Researcher: The site I want to cover mixes two kinds of chemistry. A greasy strip, where a binder could bury side chains, runs beside polar and acidic groups and an exposed strand edge whose backbone needs hydrogen-bonding partners. A binder has to satisfy both at once. The target is a Nuclear transport factor 2 family protein from Actinomadura, and the binder is a nanobody. Both are numbered sequentially along the chains shown.

Target sequence: MTADNKSIVQRALAELLQTGSVDALEPLLSDDFLHHRPDSTSKTKAEWLAAVQSALTPLAGMQVEIEHLLADGDHVVMHSRRRLPDGGPETAVIDIWRIDGGLIAECWETIEPAAQAAANLTWWEPVR
Starting binder, the first parent sequence: EVQLVESGGGLVQAGGSLRLSCVASGITLGNGLMAWYRQPPGNERDWVATISGGHTSYADSVKGRFTVSRDNAKNTLYLQMNSLEPEDTATYYCWDNKENIWGQGTLVTVSS

In silico complex, binder last:
Amino acid sequence: MTADNKSIVQRALAELLQTGSVDALEPLLSDDFLHHRPDSTSKTKAEWLAAVQSALTPLAGMQVEIEHLLADGDHVVMHSRRRLPDGGPETAVIDIWRIDGGLIAECWETIEPAAQAAANLTWWEPVR
Amino acid sequence: EVQLVESGGGLVQAGGSLRLSCVASGITLGNGLMAWYRQPPGNERDWVATISGGHTSYADSVKGRFTVSRDNAKNTLYLQMNSLEPEDTATYYCWDNKENIWGQGTLVTVSS
């Protein structure tokens, strides 16, 4: 079953990138889907799809490379690198997806822009 | 100019095998995200398989029978199709995320 869960996530990514539309994502998400960010904020399915749709315009041409794809039980961890074209910004992304009944039920997403990575190594230092 | 060209399609009897090739020019495939899709006659284009880096995934209908692979020395994406069934009859396309382009397709017909 864990191999099937990896395929759900990879299909969702390929369909989103190929179509440029959240219409490809909507049927793959459960009705109660939640998307979590490291600042303890969350978005519902409708809120997240709206945010993704808005982001697709400035992210046009985004290139994605999956570095690691791991599965354990209902969870899939996708470690990817993403880059905008023509020497544009690059970021590492960790997505943890929870699958329930063949649908994507939850996501925890961490984004670390490459430009900030060195500064983030001293996260314990106070900002003055 | 960036192009993807598929080949290797044809007529095959059920239970047979084919290997499709997708040769890229004007772009280096590397570890980028690519996919195979297929369009059965009279139907919409359907996802078949994805490769990114060393990670592959497959639609349930082809899992265990199809294998996607990439040879960077030849700048070529492959789809090995085994145990073919009449339901696999379709035009097969490769797609590349980096340029968001498709090949022209190669027809696979599986007869019973």

Modeller: No binding has been measured for anything discussed here; structures and effects alike are computed. In the starting model, the binder's L33 packs on the target's L13, and its W95 covers the target's L17 and Q18. The binder's S52, H55 and N97 reach the backbone of the target's strand, from M62 to E67. At the edge, the binder's K63 forms a salt bridge with the target's D4.

Researcher: Start with S52N. S52 sits in CDR2, where its side chain hydrogen-bonds to the backbone of the target's I66 and packs on that residue. Compared with the parent sequence, is the S52N version predicted to bind better?

Modeller: No, predicted binding is on a par, and the parent sequence stays. N52 keeps the I66 backbone bond and adds one to the backbone of V64, while also packing on the target's E65. Elsewhere, S57 loses its hydrogen bond to the target's Q10, and Y58 its backbone bond to S7. Those losses may offset the gain.

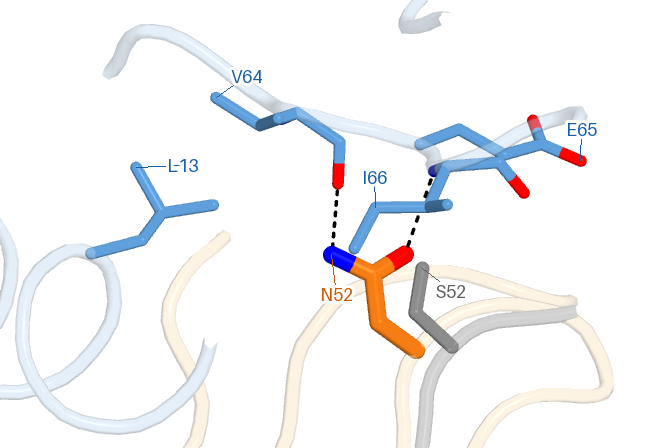
Close-up of S52N, with the old side chain in gray, the new one in orange and the target's L13, V64, E65 and I66 in blue. Only one of the repeated predictions is pictured each time, with dashes for its possible hydrogen bonds; the text goes by what most predictions agree on, which may be fewer bonds.

Researcher: Next, S52Q/H55F/S57R/N97S. S52 works as before. H55 packs on the target's I66, H68 and L69 and bonds to the backbone of E67. S57 packs on S7 and Q10 and bonds to Q10, and N97 in CDR3 bonds to the backbone of M62 and V64. Does the binder bind better with these changes, by prediction?

Modeller: No, far worse by prediction, so the parent sequence is kept. The model finds no arrangement it can trust, so the new contacts can't be read. One likely factor is that phenylalanine can't replace the hydrogen bond made by H55, but four changes came together and none can be singled out.

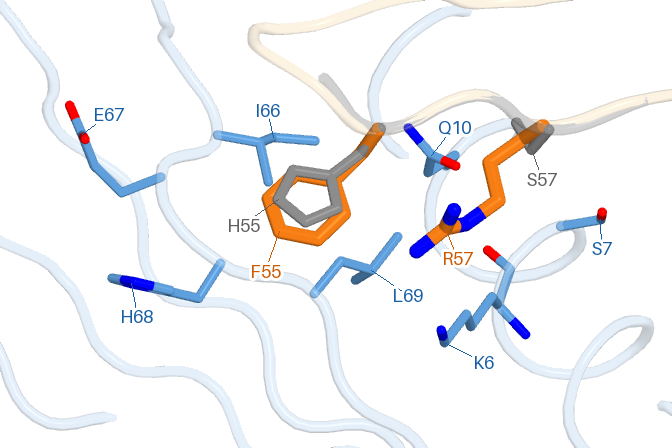
Close-up of H55F and S57R, with the variant laid onto the earlier design's pose and the target's K6, S7, Q10, I66, E67, H68 and L69 drawn.

Researcher: M34T is a single change in CDR1, at a residue with no steady contact to the target. Would ordering it give me a better binder than I have now?

Modeller: No, an equivalent binder is expected, and the parent sequence stands. T34 doesn't reach the target either, and the only shift nearby is that L33 now packs on the target's A14. With no direct role at the interface, position 34 probably has little to lose.

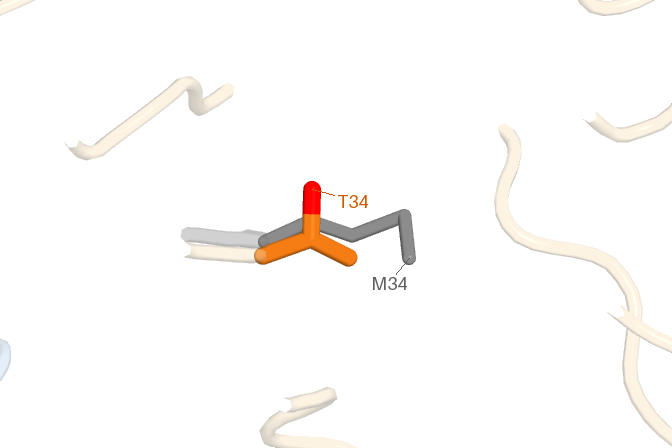
Close-up of M34T, where no target residue is close enough to be drawn.

Researcher: Now S52E/Y58S/W95N/N100D. S52 holds the backbone of I66, Y58 gives a backbone hydrogen bond to the target's S7, W95 packs on L17 and Q18, and N100 only grazes those same two. Could this set strengthen the predicted hold on the target?

Modeller: No, it likely reduces binding, and by a large margin in the predictions. The parent sequence remains. There is no reliable pose to inspect. Swapping W95 for a small polar residue probably gives up aromatic cover over L17, though the other three changes could matter as much.

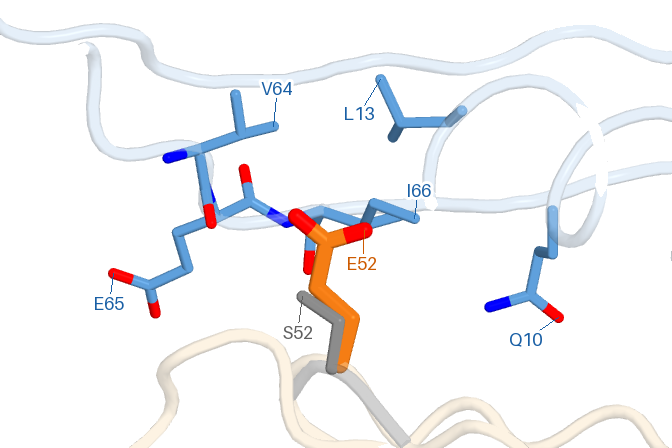
Close-up of S52E, with the variant laid onto the earlier design's pose and the target's Q10, L13, V64, E65 and I66 drawn.

Researcher: Consider N31D/S52T/S57R/N100G. N31 packs on the target's E65, S52 bonds to the I66 backbone, S57 packs on S7 and bonds to Q10, and N100 makes only slight contact with L17 and Q18. Against the parent sequence, is this version predicted to have improved binding?

Modeller: No, binding is predicted to decline sharply, and the parent sequence is unchanged. Again the modelled interface is too uncertain to describe. N31D would place a negative charge near the acidic E65, a plausible source of repulsion, but the design doesn't isolate it.

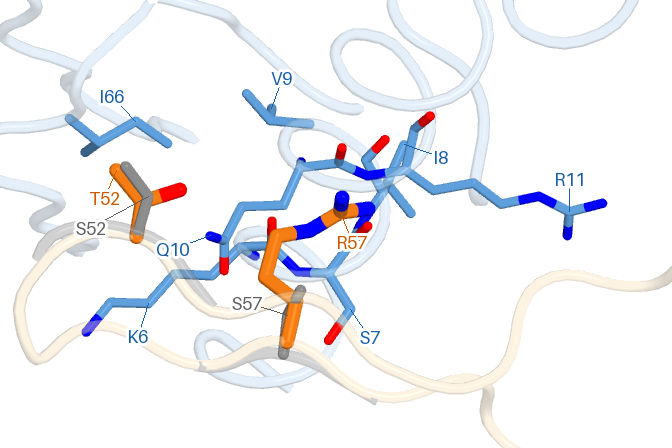
Close-up of S57R and S52T, with the variant laid onto the earlier design's pose and the target's K6, S7, I8, V9, Q10, R11 and I66 drawn.

Researcher: N97V tests one CDR3 position alone. The N97 side chain bonds to the backbone of the target's M62 and V64. Does the binder bind better with valine there, in the predictions?

Modeller: No, much worse, so the parent sequence holds. No dependable pose emerges. Because this is a single change, the predicted loss belongs to it. Valine's side chain can't hydrogen-bond, so the strand backbone probably loses a partner.

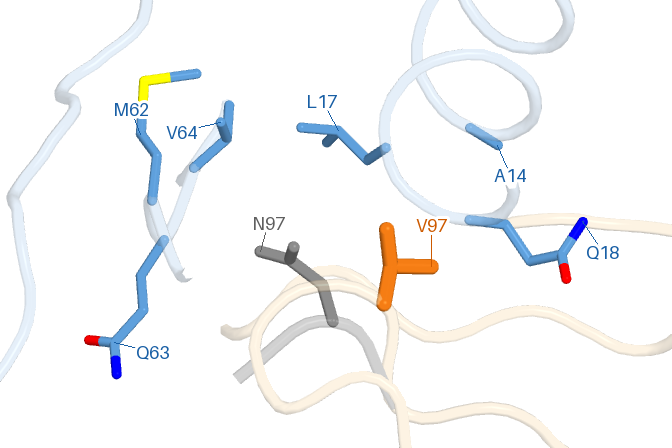
Close-up of N97V, with the variant laid onto the earlier design's pose and the target's A14, L17, Q18, M62, Q63 and V64 drawn.

Researcher: G53N, in CDR2, puts a side chain where there is none. G53 makes only a glancing contact with the target's I66. Would ordering G53N be expected to give me a better binder?

Modeller: Yes, a better binder is predicted, and G53N is carried into the new parent sequence. The N53 side chain hydrogen-bonds to the backbone of I66, and the binder's N31 gains a hydrogen bond to E65. A polar side chain that can reach the strand backbone is the likely benefit.

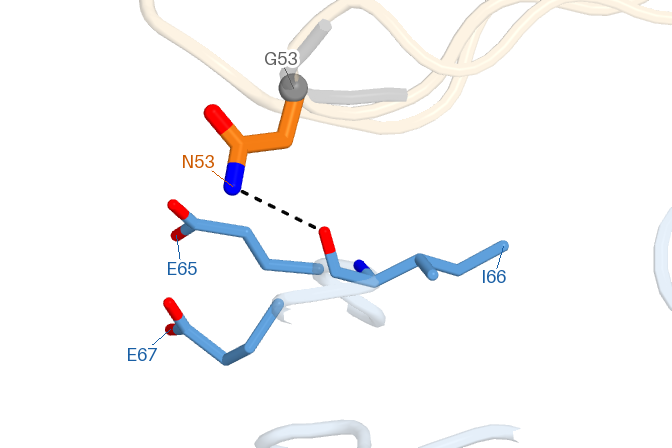
Close-up of G53N, with the target's E65, I66 and E67 drawn.

Researcher: On that parent, try S52F/K98D. S52 still bonds to the I66 backbone and packs on I66. K98 packs on the target's Q63, with the like-charged R83 nearby. Could these changes boost predicted binding?

Modeller: No, they likely reduce it, and the predicted drop is large. The parent sequence stays with G53N. The pose can't be trusted, so I can't trace lost contacts. Phenylalanine can't supply the hydrogen bond S52 makes, which may contribute, but K98D is not separated from it.

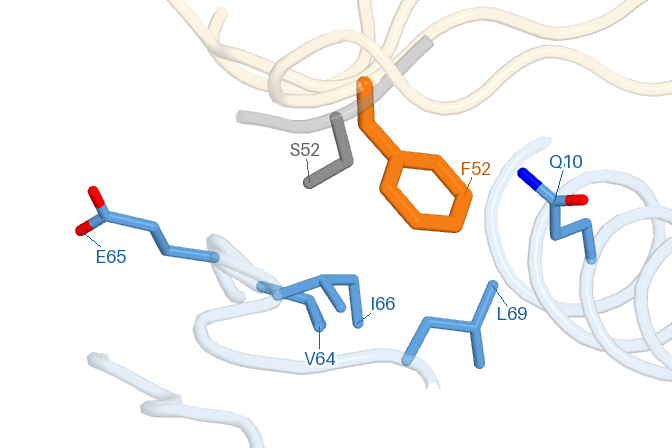
Close-up of S52F, with the target's Q10, V64, E65, I66 and L69 drawn.

Researcher: S52G/N97Q removes one side chain and lengthens another. S52 bonds to the backbone of I66, and N97 to the backbone of M62 and V64. Compared with the parent sequence, is binding predicted to improve?

Modeller: No, binding is predicted to decline, and the parent sequence is retained. Q97 keeps both backbone bonds and adds packing on the target's L17 and Q63. G52 only skims Q10 and I66, and H55 stops packing on I66, although N53 gains a bond to the backbone of E67. The missing side chain at 52 is the likelier cost, though the pair was tested together.

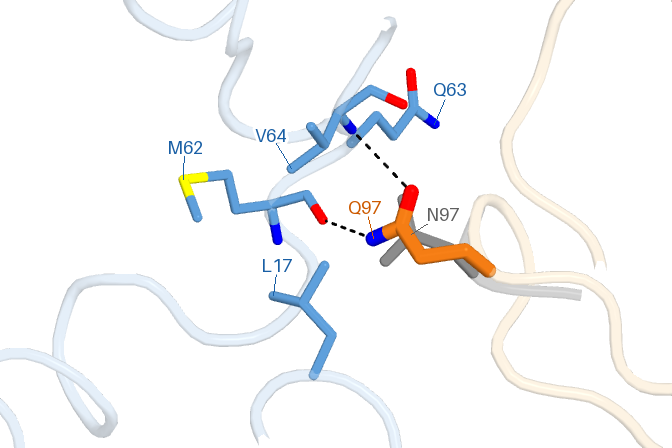
Close-up of N97Q, with the target's L17, M62, Q63 and V64 drawn.

Researcher: W95F keeps an aromatic ring in CDR3 but a smaller one. W95 packs on the target's L17 and Q18. Does the binder do better with phenylalanine, by prediction?

Modeller: No, worse, so W95 stays in the parent sequence. F95 still packs on Q18 but no longer on L17. L33 picks up packing on L17 and a backbone-to-backbone hydrogen bond with V64, while N31 loses its bond to E65. The smaller aromatic surface probably explains part of the decline.

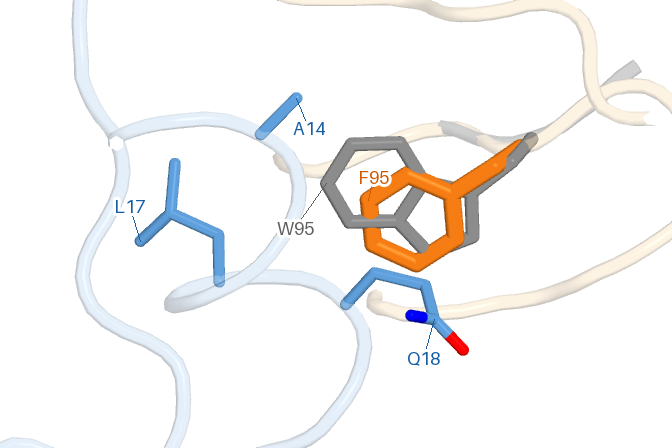
Close-up of W95F, with the target's A14, L17 and Q18 drawn.

Researcher: L33F/S52N pairs an aromatic in CDR1 with the asparagine seen earlier. L33 packs on the target's L13, and S52 holds the I66 backbone. Would ordering this pair be expected to give me a better binder than I have now?

Modeller: Yes, a better binder is predicted, and both changes enter the parent sequence. F33 packs on the target's L13, A14, L17, V64 and I66, and N52 bonds to the backbone of V64 and I66. Some contacts fade: W95 no longer packs on L17, and N97 loses its V64 bond. S52N alone was level on an earlier parent, so the larger greasy surface of F33 is the likelier source, without proof.

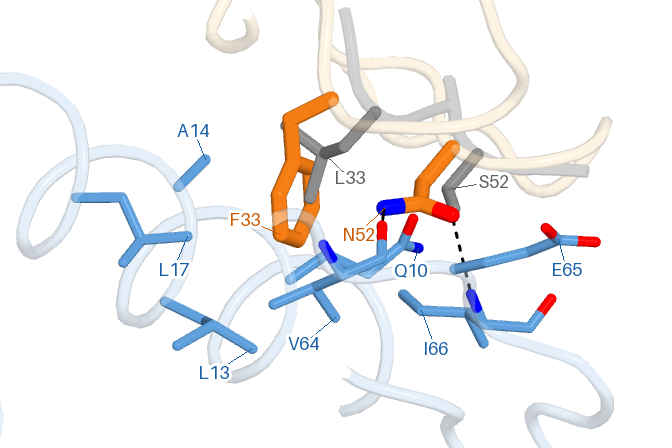
Close-up of L33F and S52N, with the target's Q10, L13, A14, L17, V64, E65 and I66 drawn.

Researcher: T56E adds a negative charge in CDR2. T56 touches the target through its own backbone, which hydrogen-bonds to Q10. Could T56E raise predicted binding?

Modeller: No, binding likely stays level, and the parent sequence keeps T56. E56 loses that backbone bond and merely brushes Q10. The T56 side chain had no listed contact of its own, which may be why replacing it costs little.

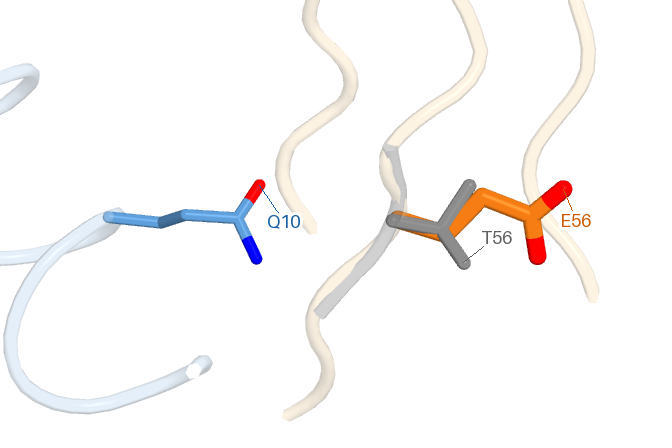
Close-up of T56E, with the target's Q10 drawn.

Researcher: T56V/Y58W/N97R/N100G changes four positions. T56 has its backbone bond to Q10, and Y58 lightly touches S7. N97 packs on L17 and bonds to the M62 backbone, while the N100 side chain bonds to the backbone of the target's Q18. Against the parent sequence, is improved binding predicted?

Modeller: No, a steep decline is predicted, and the parent sequence stays. The model gives no pose firm enough to read. N100G removes a side chain that was hydrogen-bonding, one probable loss among four changes that can't be untangled.

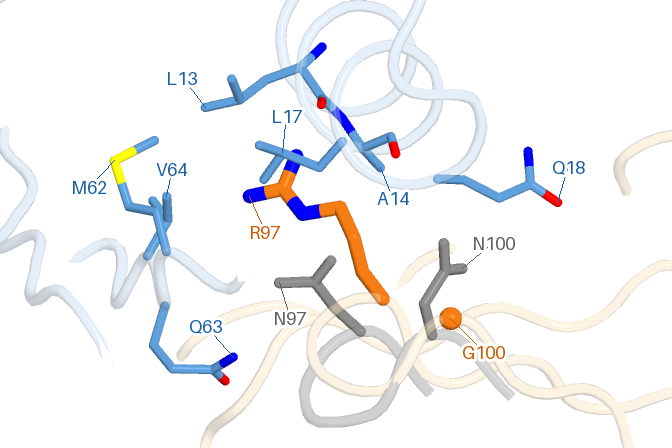
Close-up of N97R and N100G, with the variant laid onto the earlier design's pose and the target's L13, A14, L17, Q18, M62, Q63 and V64 drawn.

Researcher: G32M/H55F/N97S/K98N also changes four. G32 lies close to V64 with little contact. H55 bonds to the I66 backbone and packs on I66, H68 and L69. N97 packs on L17 and holds the M62 backbone, and K98 packs on Q63. Does the binder bind better with this set, in the predictions?

Modeller: No, about the same, so the parent sequence is not replaced. But the binder settles in a different pose, and none of the four new residues keeps a steady contact with the target. The tie therefore doesn't show that these residues suit the original site, and the contacts don't explain it.

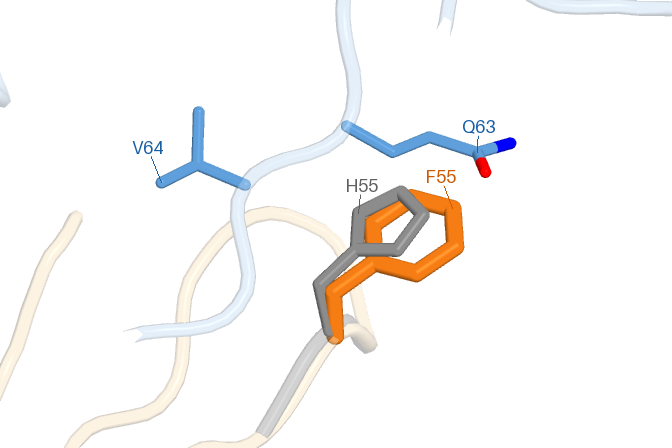
Close-up of H55F, with the old binder laid onto the new pose and the target's Q63 and V64 drawn.

Researcher: N53V/W95T alters two loops. N53 packs on the target's E65 and bonds to the I66 backbone, and W95 packs on Q18. Would ordering it be expected to give me a better binder?

Modeller: No, a much worse binder is predicted, and the parent sequence holds. V53 still packs on E65 but loses the backbone bond. T95 packs on Q18 and hydrogen-bonds to it, and N100 now bonds to Q18's side chain instead of its backbone. Losing polarity at 53 and aromatic surface at 95 probably both hurt, but their shares are unknown.

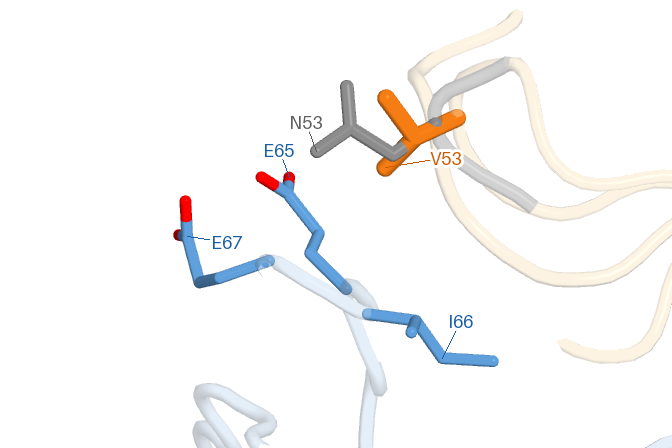
Close-up of N53V, with the target's E65, I66 and E67 drawn.

Researcher: L29F/G30S/M34S/T56E works mostly behind the contact surface. L29, G30 and M34 have no steady contact with the target, and T56 has only its backbone bond to Q10. Could this group boost predicted binding?

Modeller: Yes, it likely boosts binding, and all four changes join the parent sequence. Yet F29 and S34 still don't touch the target, S30 just reaches Q63, and E56 only brushes Q10. These contacts don't explain the gain. T56E alone was level, as was a different change at 34, so the benefit may lie in the combination or in L29F or G30S.

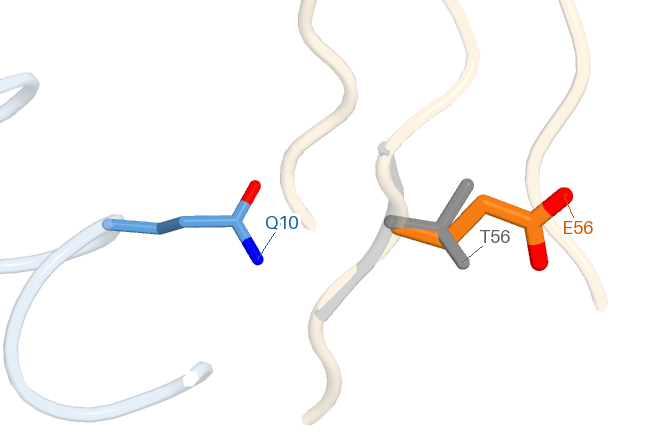
Close-up of T56E within the four-change design, with the target's Q10 drawn.

Researcher: S30L replaces a small polar residue in CDR1 with a greasy one. S30 makes slight contact with the target's Q63. Compared with the parent sequence, is the S30L version predicted to bind better?

Modeller: No, binding is predicted to decline, and S30 stays. L30 has no steady contact with the target, and a new hydrogen bond from N31 to E65 doesn't make up for it. A greasy side chain is probably a poor match beside polar Q63.

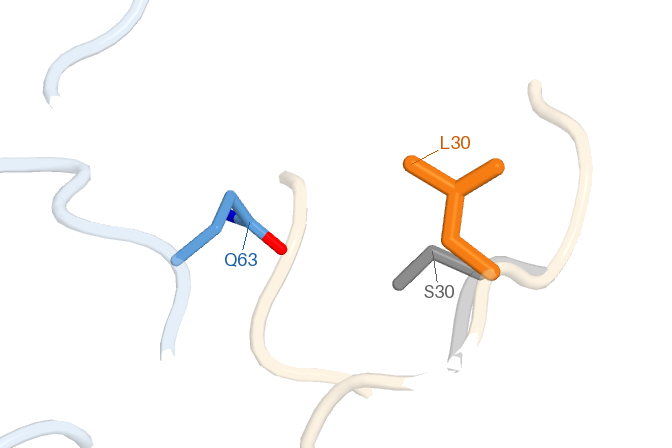
Close-up of S30L, with the target's Q63 drawn.

Researcher: Which sequence stands at the end, and what does this target want from a binder?

Modeller: The best design carries L29F/G30S/L33F/M34S/S52N/G53N/T56E relative to the start, and is predicted to bind far better than it, with a confident modelled interface.

Final binder: EVQLVESGGGLVQAGGSLRLSCVASGITFSNGFSAWYRQPPGNERDWVATINNGHESYADSVKGRFTVSRDNAKNTLYLQMNSLEPEDTATYYCWDNKENIWGQGTLVTVSS

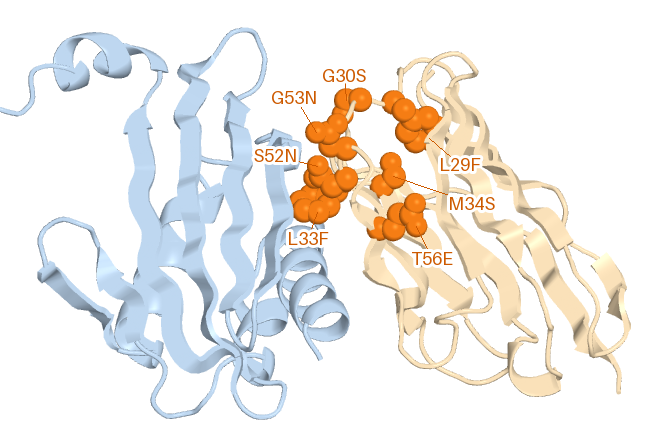
The whole final complex, with the target in pale blue, the binder in pale orange and the side chains that differ from the start as orange spheres.

Modeller: The predictions favor filling the greasy strip with aromatics. F33 spans the target's L13, A14, L17, V64 and I66, though it arrived with S52N. W95 should stay: phenylalanine alone was predicted worse, and asparagine and threonine appeared only in designs that fell much further.

The strand wants side chains that hydrogen-bond to its backbone. N53 has the clearest support, since G53N helped alone. N97 also matters: valine alone was predicted far worse, while the other replacements came in mixed sets. At 52, serine and asparagine both work; glycine, glutamine, glutamate, threonine and phenylalanine appeared only in losing combinations, so their individual costs are unknown. H55 and N100 make useful-looking contacts, but neither was tested alone.

Avoid trading these polar contacts for greasy side chains, and be wary of adding negative charge near the target's E65, a caution resting on combined changes. Keep position 30 small and polar rather than leucine. Position 56 accepts glutamate. K63's salt bridge with D4 is worth keeping on chemical grounds, although no design tests it.